Designing a Binder for an Arginase Family Protein

Our target is an arginase family protein from Enterobacteriaceae, and the stretch used here may be only one domain of it. Our binder is a small protein of 70 residues. We change it step by step, always working from the best design so far, and for each variant we ask what the change does before looking at the answer. The structures and the outcomes alike are computed, with each variant judged on the interface in its predicted complex, so nothing here is measured and whether any of these designs really binds is unknown.

Target sequence: MTDKSKKTIRILFPQWQGGNQELYGFGARLLHWLSPASRSPLHTISVPEFNPDTPEPEEGLLYRRQLLSQHDEAWAVLEKEEPDHIVVFGGDCLVDQAPFAWMNARHNGEMGVLWIDSHPDVKTPRDFTNGHTMVLGNLLGGGDPEFASKVKTPVATSRVMYAGLIEEGLTEQESSV

Starting design: GVLFVKFKAGGETQSLVLLEDEIDEETREDMEELVDLHNELNETDDPDEFAEILLEAIDVLNSIVRRFFQ

Computed backbone of the complex, before any changes:
Amino acid sequence: MTDKSKKTIRILFPQWQGGNQELYGFGARLLHWLSPASRSPLHTISVPEFNPDTPEPEEGLLYRRQLLSQHDEAWAVLEKEEPDHIVVFGGDCLVDQAPFAWMNARHNGEMGVLWIDSHPDVKTPRDFTNGHTMVLGNLLGGGDPEFASKVKTPVATSRVMYAGLIEEGLTEQESSV
Amino acid sequence: GVLFVKFKAGGETQSLVLLEDEIDEETREDMEELVDLHNELNETDDPDEFAEILLEAIDVLNSIVRRFFQ
């Protein structure tokens, strides 16, 4: 058999710690529940249940060690599976760092990005300690040093198209993908 | 090349990684509709209306998933 069919994986990533809100875990499970039937492998990342008793930040980040552990679990899935297509059912925004960074590096920094996201839910004092407000910064080579260190190939800003921003959205990439 | 698509609203992040050569006109139209629906979500204060629009966006995302991942 020499069929070079594309490999798809699905990742159920019910991460809530990056936003410190229970709704993110529920949202990931709702997305998966509503998704079409599929034969593609489903990988569920191990995420503890929501704890309403918010602990102290760890080096400025709520749940730093849990978030890093979950990132590394997702990274290990990607390294093992080497997928061509990925479906992520998340979660807070930080669920995307591992798949995004992994795929961008695999494609030598030439990955295009359509980022459909609202800006205003990230600008509170809690957002400085919420890792999901830092995801794009991490991918661009800034943000939190420990998470950014996991990004081998930074994303070029010219390849990112924003949409859904309250004040403005990018509707067109000026560089080819 | 490859395209990473992220849609975040409410408690949901749906992300899709697609090969650019496989993106047809119908899928581009779906992506444009996702942008329009997200702009509507940004302007919606009523929780019930927000949920209805969000479910519509999820249906559009599932149309893309159905096309590529079944």

How does the starting design sit? It has two strands and two helices, and both strands line up with strands of the target. The binder's first strand, roughly Val2 to Lys8, forms backbone hydrogen bonds with target residues Gly112, Leu114 and Ile116. Its second strand, roughly Glu12 to Leu19, pairs with target residues Ile86, Val88 and Gly90. The first helix places Met31, Val35, His38 and Asn42 over the target's Leu114, Ile116 and the loop around Gly164. The second helix rests Ile58, Asn62, Val65 and Phe69 against target residues such as Leu31, Leu34, Pro36 and Val87. The site is therefore largely greasy, but the target's Asp96 and Asp117 add negative charge beside the first strand.

1. Problem: Consider glutamate 22 to proline. This binder residue sits in the loop after the second strand, where its side chain hydrogen-bonds to the target's His85. What is the net effect on predicted binding when the starting design, our best so far, is altered this way?
Solution: A net loss in predicted binding. Pro22 makes no lasting contact with the target, and the hydrogen bond to His85 is gone. Proline has no polar side-chain group to replace it, which probably contributes. Some contacts from the neighboring strand also disappear, so the missing bond may not be the whole story. Glu22 is kept.

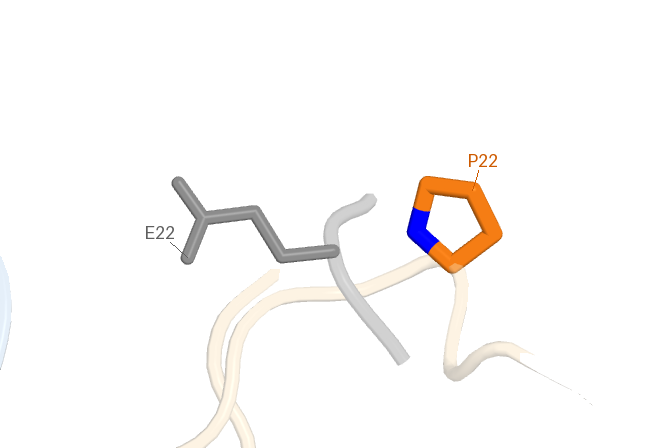
Binder position 22 in the glutamate 22 to proline replacement, with the old side chain in gray and the new one in orange; in close-ups like this, any target residues drawn are blue. Here and below, any dashes link polar atoms that lie close in one sampled model; the discussion ignores those that don't recur across predictions.

2. Problem: Next, lysine 6 to histidine, in the middle of the first strand. Lys6 forms a salt bridge with the target's Asp96, hydrogen-bonds to the backbone of Cys93 and lies against Cys93 and Trp115. Could you kindly advise me whether the replacement weakens or strengthens the computed grip of this binder on the target?
Solution: It strengthens it, by prediction. His6 hydrogen-bonds to both Asp96 and Asp117 of the target and still touches Cys93 and Trp115, while the strand's backbone pairing stays in place. A likely reason is that histidine is polar as well as aromatic, so it can serve two acidic residues and a greasy surface together. His6 is carried forward.

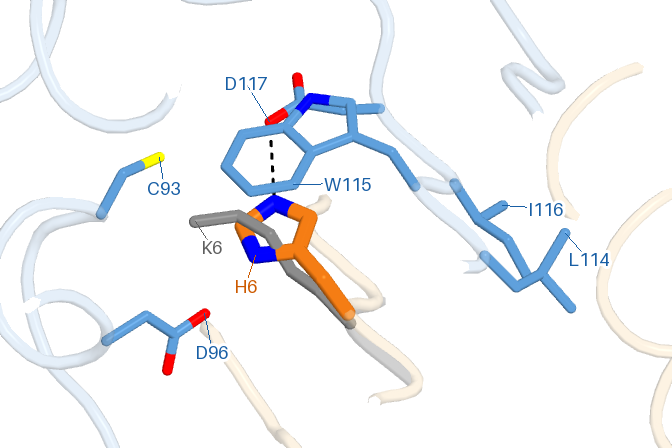
The lysine 6 to histidine replacement, shown with target residues Asp96, Trp115 and Asp117.

3. Problem: Now leucine 34 to glycine, in the binder's first helix. Leu34 makes only marginal contact with the target's Ile116. Rate the replacement on predicted binding: helps, hurts, or neutral?
Solution: Hurts, according to the model. Gly34 has no side chain to offer and reaches nothing on the target, and nearby Asn42 loses its hydrogen bond to the target's Ser118. So little direct contact is removed that the cause may lie within the binder: glycine is flexible and tends to loosen a helix. That is an inference, not something the contacts show. Leu34 stays.

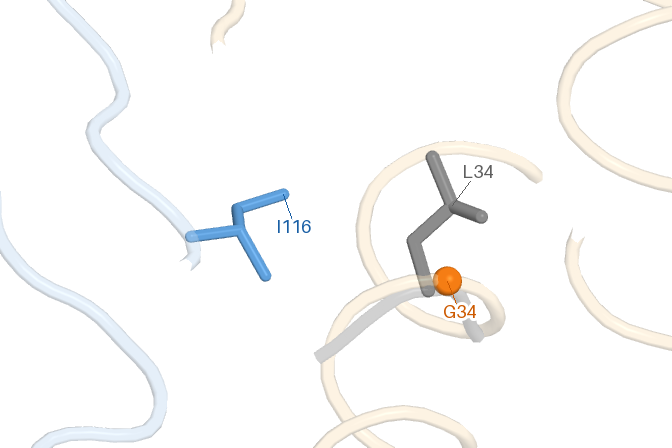
The leucine 34 to glycine replacement, shown with target residue Ile116.

4. Problem: We return to the first strand for histidine 6 to methionine. His6 hydrogen-bonds to the target's Asp96 and Asp117 and touches Cys93 and Trp115. I'm deciding whether to order this variant. Is it predicted to bind the target better or worse than the best design so far?
Solution: Worse; predicted binding drops by a large margin. Met6 keeps the strand's backbone pairing and still lies against Asp96 and Trp115, but both side-chain hydrogen bonds to the aspartates vanish. Methionine is about as long as the residue it replaces but cannot answer acidic groups, which is the probable reason. His6 remains.

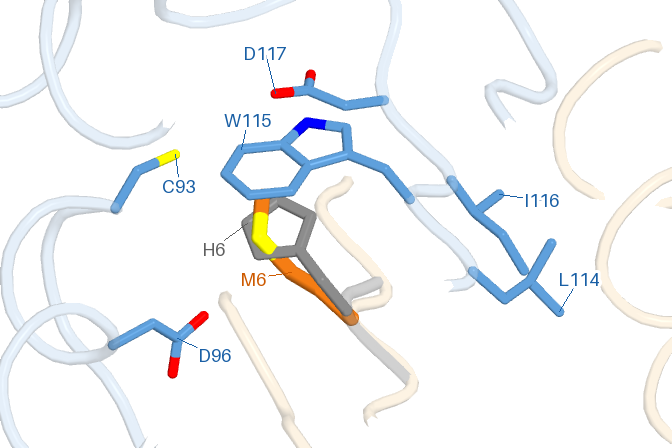
The histidine 6 to methionine replacement, shown with target residues Asp96, Trp115 and Asp117.

5. Problem: Take asparagine 39 to leucine, in the first helix. Asn39 lies at the margin of the interface, with only a glancing contact to the target's Gly164. Can this variant out-bind the best design so far in the predictions?
Solution: No, it ties. Leu39 has the same slight contact with Gly164, and no other contact shifts. Trading a polar side chain for a greasy one probably matters little where the target is hardly felt. Asn39 is retained.

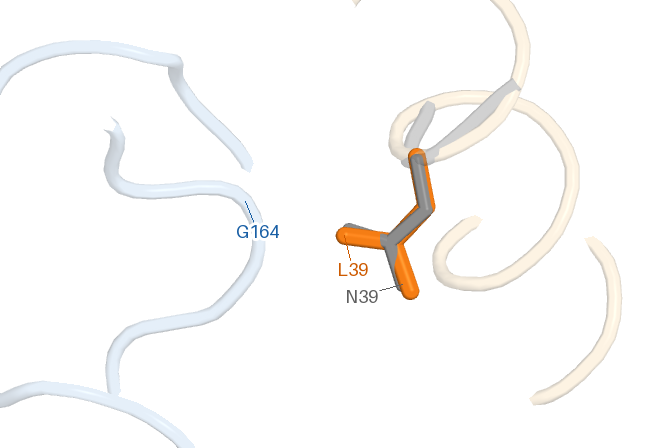
The asparagine 39 to leucine replacement, shown with target residue Gly164.

6. Problem: Lysine 8 to isoleucine comes next, at the end of the first strand. Lys8 lies against the target's Tyr24, Cys93 and Asp117, and its backbone pairs with Ile116. What is the net effect on predicted binding?
Solution: A net loss in predicted binding, and a large one. Ile8 keeps Cys93, Asp117 and the backbone pairing but no longer meets Tyr24. Several second-strand contacts are also rearranged, with the binder's Glu12 moving from Leu31 to Tyr24. The listed contacts do not account for a drop of this size, so the cause stays open. Lys8 is kept.

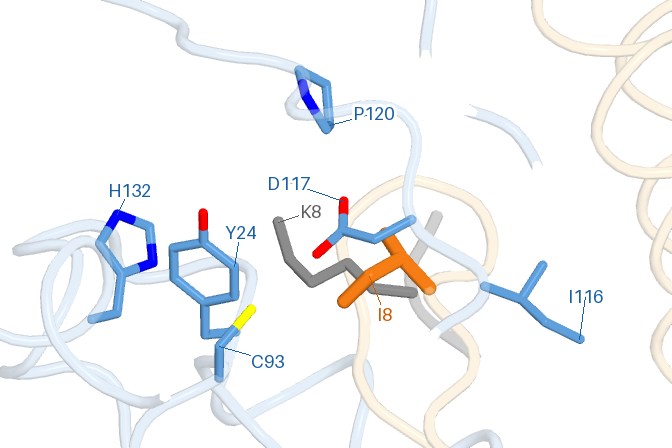
The lysine 8 to isoleucine replacement, shown with target residues Tyr24, Cys93 and Asp117, among others.

7. Problem: At the same position, try lysine 8 to phenylalanine. The starting contacts are again Tyr24, Cys93 and Asp117 of the target. Could you advise me whether this weakens or strengthens the binder's predicted grip?
Solution: Neither; the predicted grip is essentially unchanged. Phe8 touches the same three target residues and keeps the backbone bond to Ile116. The ring is probably large enough to cover the surface that lysine's long chain covers. The tie also suggests that a positive charge is not essential here. Lys8 stays in the design.

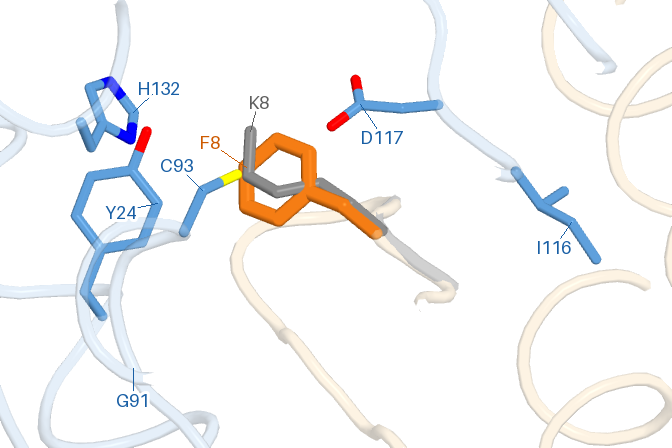
The lysine 8 to phenylalanine replacement, shown with target residues Tyr24, Cys93 and Asp117, among others.

8. Problem: Moving to the start of the second strand, we consider glutamate 12 to methionine. Glu12 rests against the target's Gly27 and Leu31. Rate it on predicted binding: helps, hurts, or neutral?
Solution: Helps, in the model's view. Met12 sits against the same two residues, and nearby Gln14 gains a hydrogen bond to the backbone of the target's Val88. The likely reason is polarity: a charged side chain gains little beside a leucine, whereas a greasy, flexible one suits it. Met12 joins His6 in the best design so far.

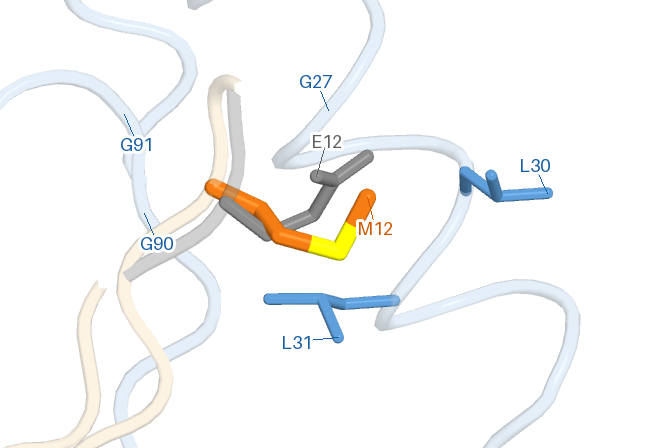
The glutamate 12 to methionine replacement, shown with target residues Gly27 and Leu31, among others.

9. Problem: Position 8 once more, now lysine 8 to glutamine. Lys8 still touches the target's Tyr24, Cys93 and Asp117. I'm deciding whether to order this variant. Is it predicted to bind better or worse than the best design so far?
Solution: Neither; it is predicted to be about the same. Gln8 keeps Cys93 and the backbone pairing but loses Tyr24 and Asp117. Losing those contacts carries no visible cost, so losing Tyr24 alone cannot explain the poor showing of isoleucine here. Lys8 remains.

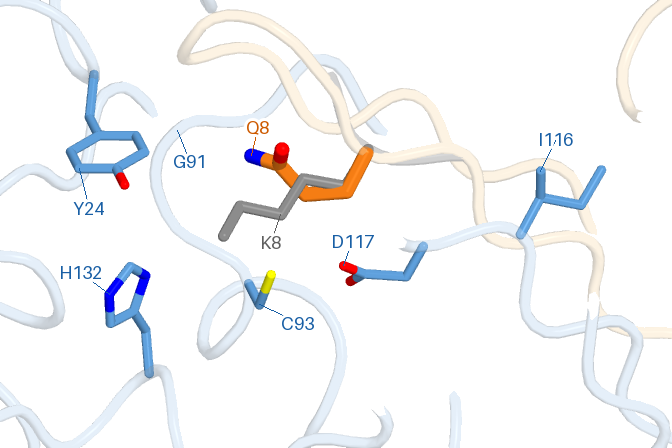
The lysine 8 to glutamine replacement, shown with target residues Tyr24, Cys93 and Asp117, among others.

10. Problem: Two replacements arrive together: histidine 6 to isoleucine, and leucine 19 to asparagine at the end of the second strand. His6 hydrogen-bonds to the target's Asp96 and Asp117, while Leu19 lies against the target's Lys6 and His85. Can this variant out-bind the best design so far in the predictions?
Solution: No, it falls short. Ile6 touches Asp96, Phe100 and Trp115 but forms no side-chain hydrogen bonds, while Asn19 gains one to His85. The loss of polar contact with the two aspartates is a plausible cause, though the paired changes cannot be separated. Both old residues stay.

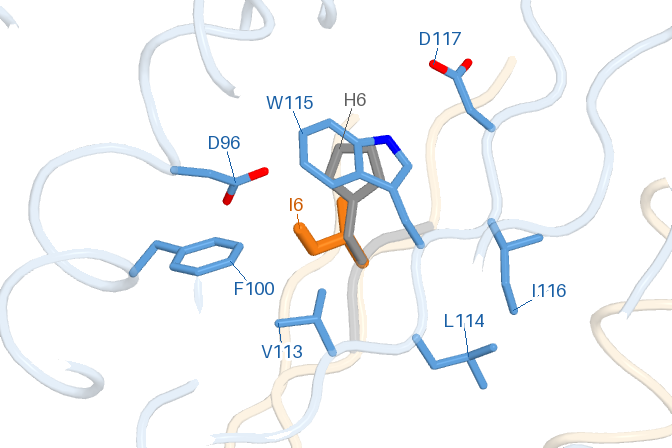
The histidine 6 to isoleucine replacement, shown with target residues Asp96, Trp115 and Asp117, among others.

11. Problem: Another pair, in the second strand: leucine 16 to methionine and leucine 18 to tyrosine. Leu16 lies against the target's Val87, and Leu18 only grazes His85. What is the net effect on predicted binding?
Solution: A net loss in predicted binding. Met16 has only a loose hold on Ile86 and Val87, and Tyr18 still just grazes His85. Gln14 also loses its hydrogen bond to the backbone of Val88. The weaker contact at position 16 may be part of the reason, but neither replacement can be blamed alone. Both leucines are kept.

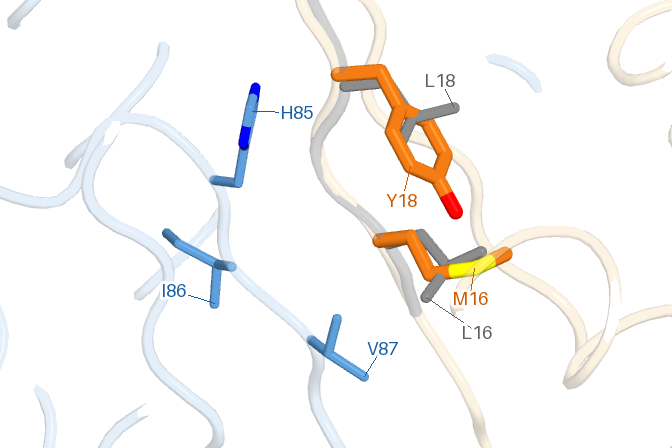
The leucine 16 to methionine and leucine 18 to tyrosine replacements, shown with target residues His85, Ile86 and Val87.

12. Problem: The same strand again, with serine 15 to glycine and leucine 19 to proline together. Ser15 pairs through its backbone with the target's Val88, and its side chain hydrogen-bonds to Asp96. Leu19 lies against the target's Lys6 and His85. Could you advise me whether this weakens or strengthens the binder's predicted grip?
Solution: It strengthens it, by prediction. Gly15 keeps the backbone pairing but gives up the bond to Asp96, and Pro19 stays against His85. Nearby, Thr13 gains contact with Cys93 and Val17 with His85, while Glu22 loses its hydrogen bond to His85. Those neighboring gains may outweigh the losses, but we cannot say which replacement brings them. Gly15 and Pro19 are both carried forward.

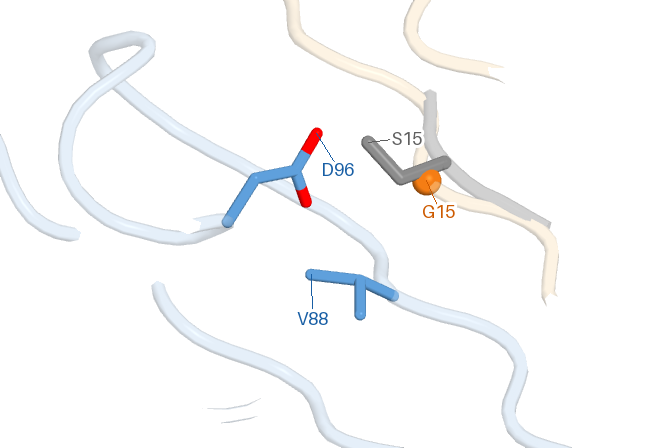
The serine 15 to glycine replacement, shown with target residues Val88 and Asp96.

13. Problem: Back to the first helix for histidine 38 to threonine. His38 lies against the target's Ile116, Asp117, Ser118 and Gly164. Rate it on predicted binding: helps, hurts, or neutral?
Solution: Neutral, as computed. The smaller Thr38 keeps Ile116 and Gly164 but gives up Asp117 and Ser118, and Asn42 loses its hydrogen bond to Ser118. Elsewhere, Leu34 settles against Ile116 and Thr13 gains a hydrogen bond to the backbone of Asp92. These shifts may roughly cancel. His38 stays.

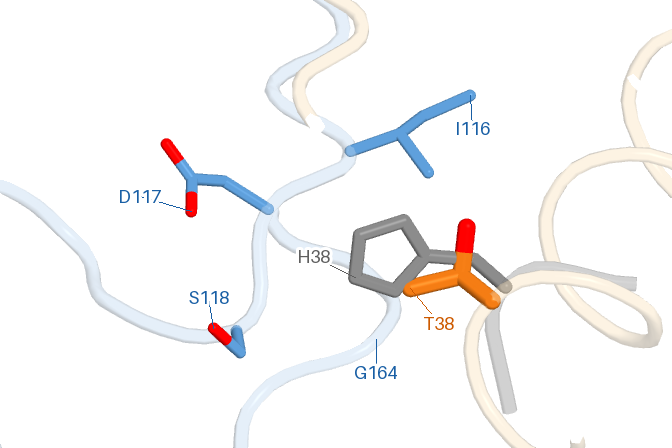
The histidine 38 to threonine replacement, shown with target residues Ile116, Asp117, Ser118 and Gly164.

14. Problem: In the second helix, look at asparagine 62 to valine. Asn62 hydrogen-bonds to the backbone of the target's Leu34 and lies against Pro36. I'm deciding whether to order this variant. Is it predicted to bind better or worse than the best design so far?
Solution: Neither; predicted binding is about the same. Val62 cannot make the hydrogen bond but keeps its contact with Pro36. A greasy side chain suits a proline, which may make up for the lost bond. Asn62 is retained.

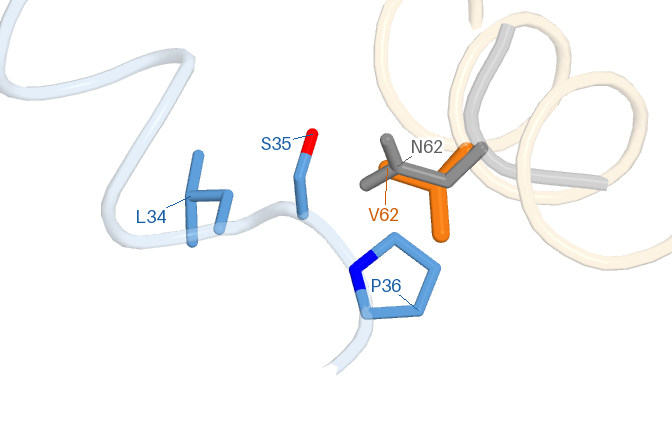
The asparagine 62 to valine replacement, shown with target residues Leu34, Ser35 and Pro36.

15. Problem: Now asparagine 39 to glutamine, in the first helix. Asn39 has that same glancing contact with the target's Gly164. Can this variant out-bind the best design so far in the predictions?
Solution: No, it ties. Gln39 makes no lasting contact with the target, and no other contact changes. With so little contact to lose, a neutral result is unsurprising. Asn39 stays.

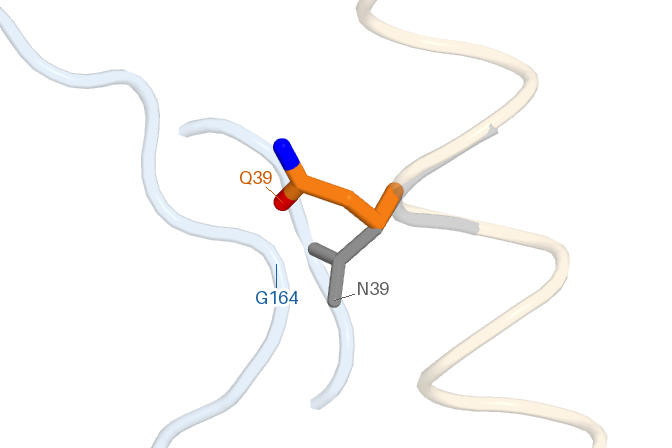
The asparagine 39 to glutamine replacement, shown with target residue Gly164.

16. Problem: Consider glycine 10 to asparagine, in the loop joining the two strands. Gly10 only brushes the target's Leu23. What is the net effect on predicted binding?
Solution: No net effect is predicted. Asn10 brushes Gln21, Leu23 and Tyr24, all lightly. Around it, Lys8 and Thr13 gain hydrogen bonds to the target, while Gln14 loses Leu31 and Asn42 loses its bond to Ser118. The added side chain finds no firm partner, and the other changes may balance out. Gly10 is kept.

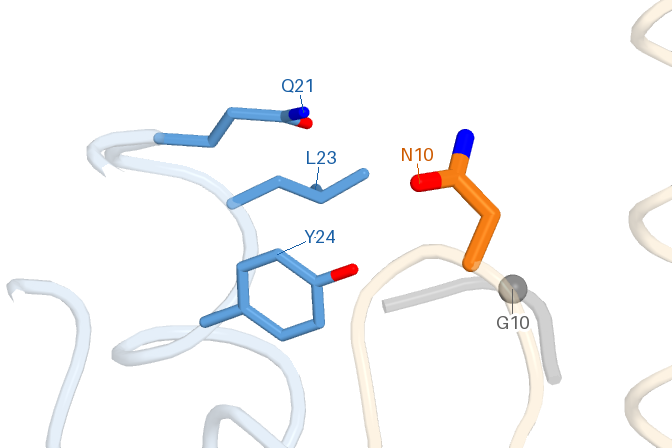
The glycine 10 to asparagine replacement, shown with target residues Gln21, Leu23 and Tyr24.

17. Problem: Finally, leucine 3 to tryptophan in the first strand together with histidine 38 to tyrosine in the first helix. Leu3 lies against the target's Gly112 and Val113, and His38 against Ile116, Asp117, Ser118 and Gly164. Could you advise me whether this weakens or strengthens the binder's predicted grip?
Solution: It weakens it, by prediction. Trp3 adds contact with Met161, and Tyr38 keeps its neighbors while gaining a hydrogen bond to the backbone of Ser118. Yet Thr13 loses Cys93, Val17 loses His85 and Asn42 loses its bond to Ser118. Two bulkier side chains may disturb their surroundings, though the pair cannot be untangled. Leu3 and His38 both remain.

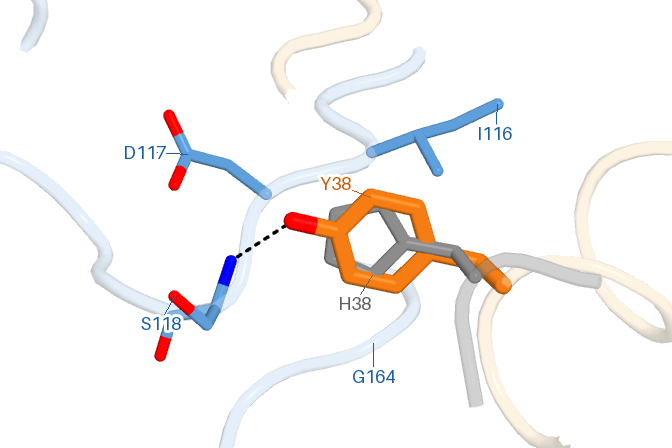
The histidine 38 to tyrosine replacement, shown with target residues Ile116, Asp117, Ser118 and Gly164.

The overall best is therefore the design carrying His6, Met12, Gly15 and Pro19, and its predicted binding is far better than that of the starting design.

Final design: GVLFVHFKAGGMTQGLVLPEDEIDEETREDMEELVDLHNELNETDDPDEFAEILLEAIDVLNSIVRRFFQ

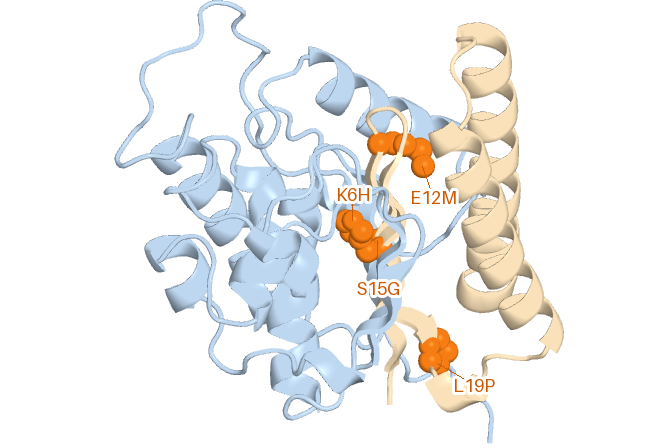
The whole final complex, with the target in pale blue, the binder in pale orange, and the side chains that differ from the starting design as orange spheres.

What, then, does this target want from a binder? The predictions favor two strands paired with the target's own, one along Gly112 to Ile116 and the other along Ile86 to Gly90. Position 6 matters most clearly. It needs a polar side chain that can reach Asp96 and Asp117, and histidine does better than lysine. Methionine fails badly there, and isoleucine falls short in company with another change. Position 12, beside Gly27 and Leu31, favors a greasy, flexible side chain over a charged one.

Position 8 accepts lysine, phenylalanine or glutamine, but isoleucine is best avoided, even though the contacts do not say why. Glycine at 15 and proline at 19 are favored as a pair, and their separate shares are unknown. Leucine at 16 looks worth keeping against Val87, with some doubt, since it was tested only alongside position 18. In the first helix, glycine at 34 is to be avoided, while position 39 is free to vary. Position 38 tolerates threonine, and tyrosine there is doubtful because it was tried only with tryptophan at 3. Position 62 can be polar or greasy, and position 10 can carry a small side chain without gain. Proline at 22 hurt the starting design, yet the final design does without Glu22's bond to His85, so that bond seems helpful at most, not essential.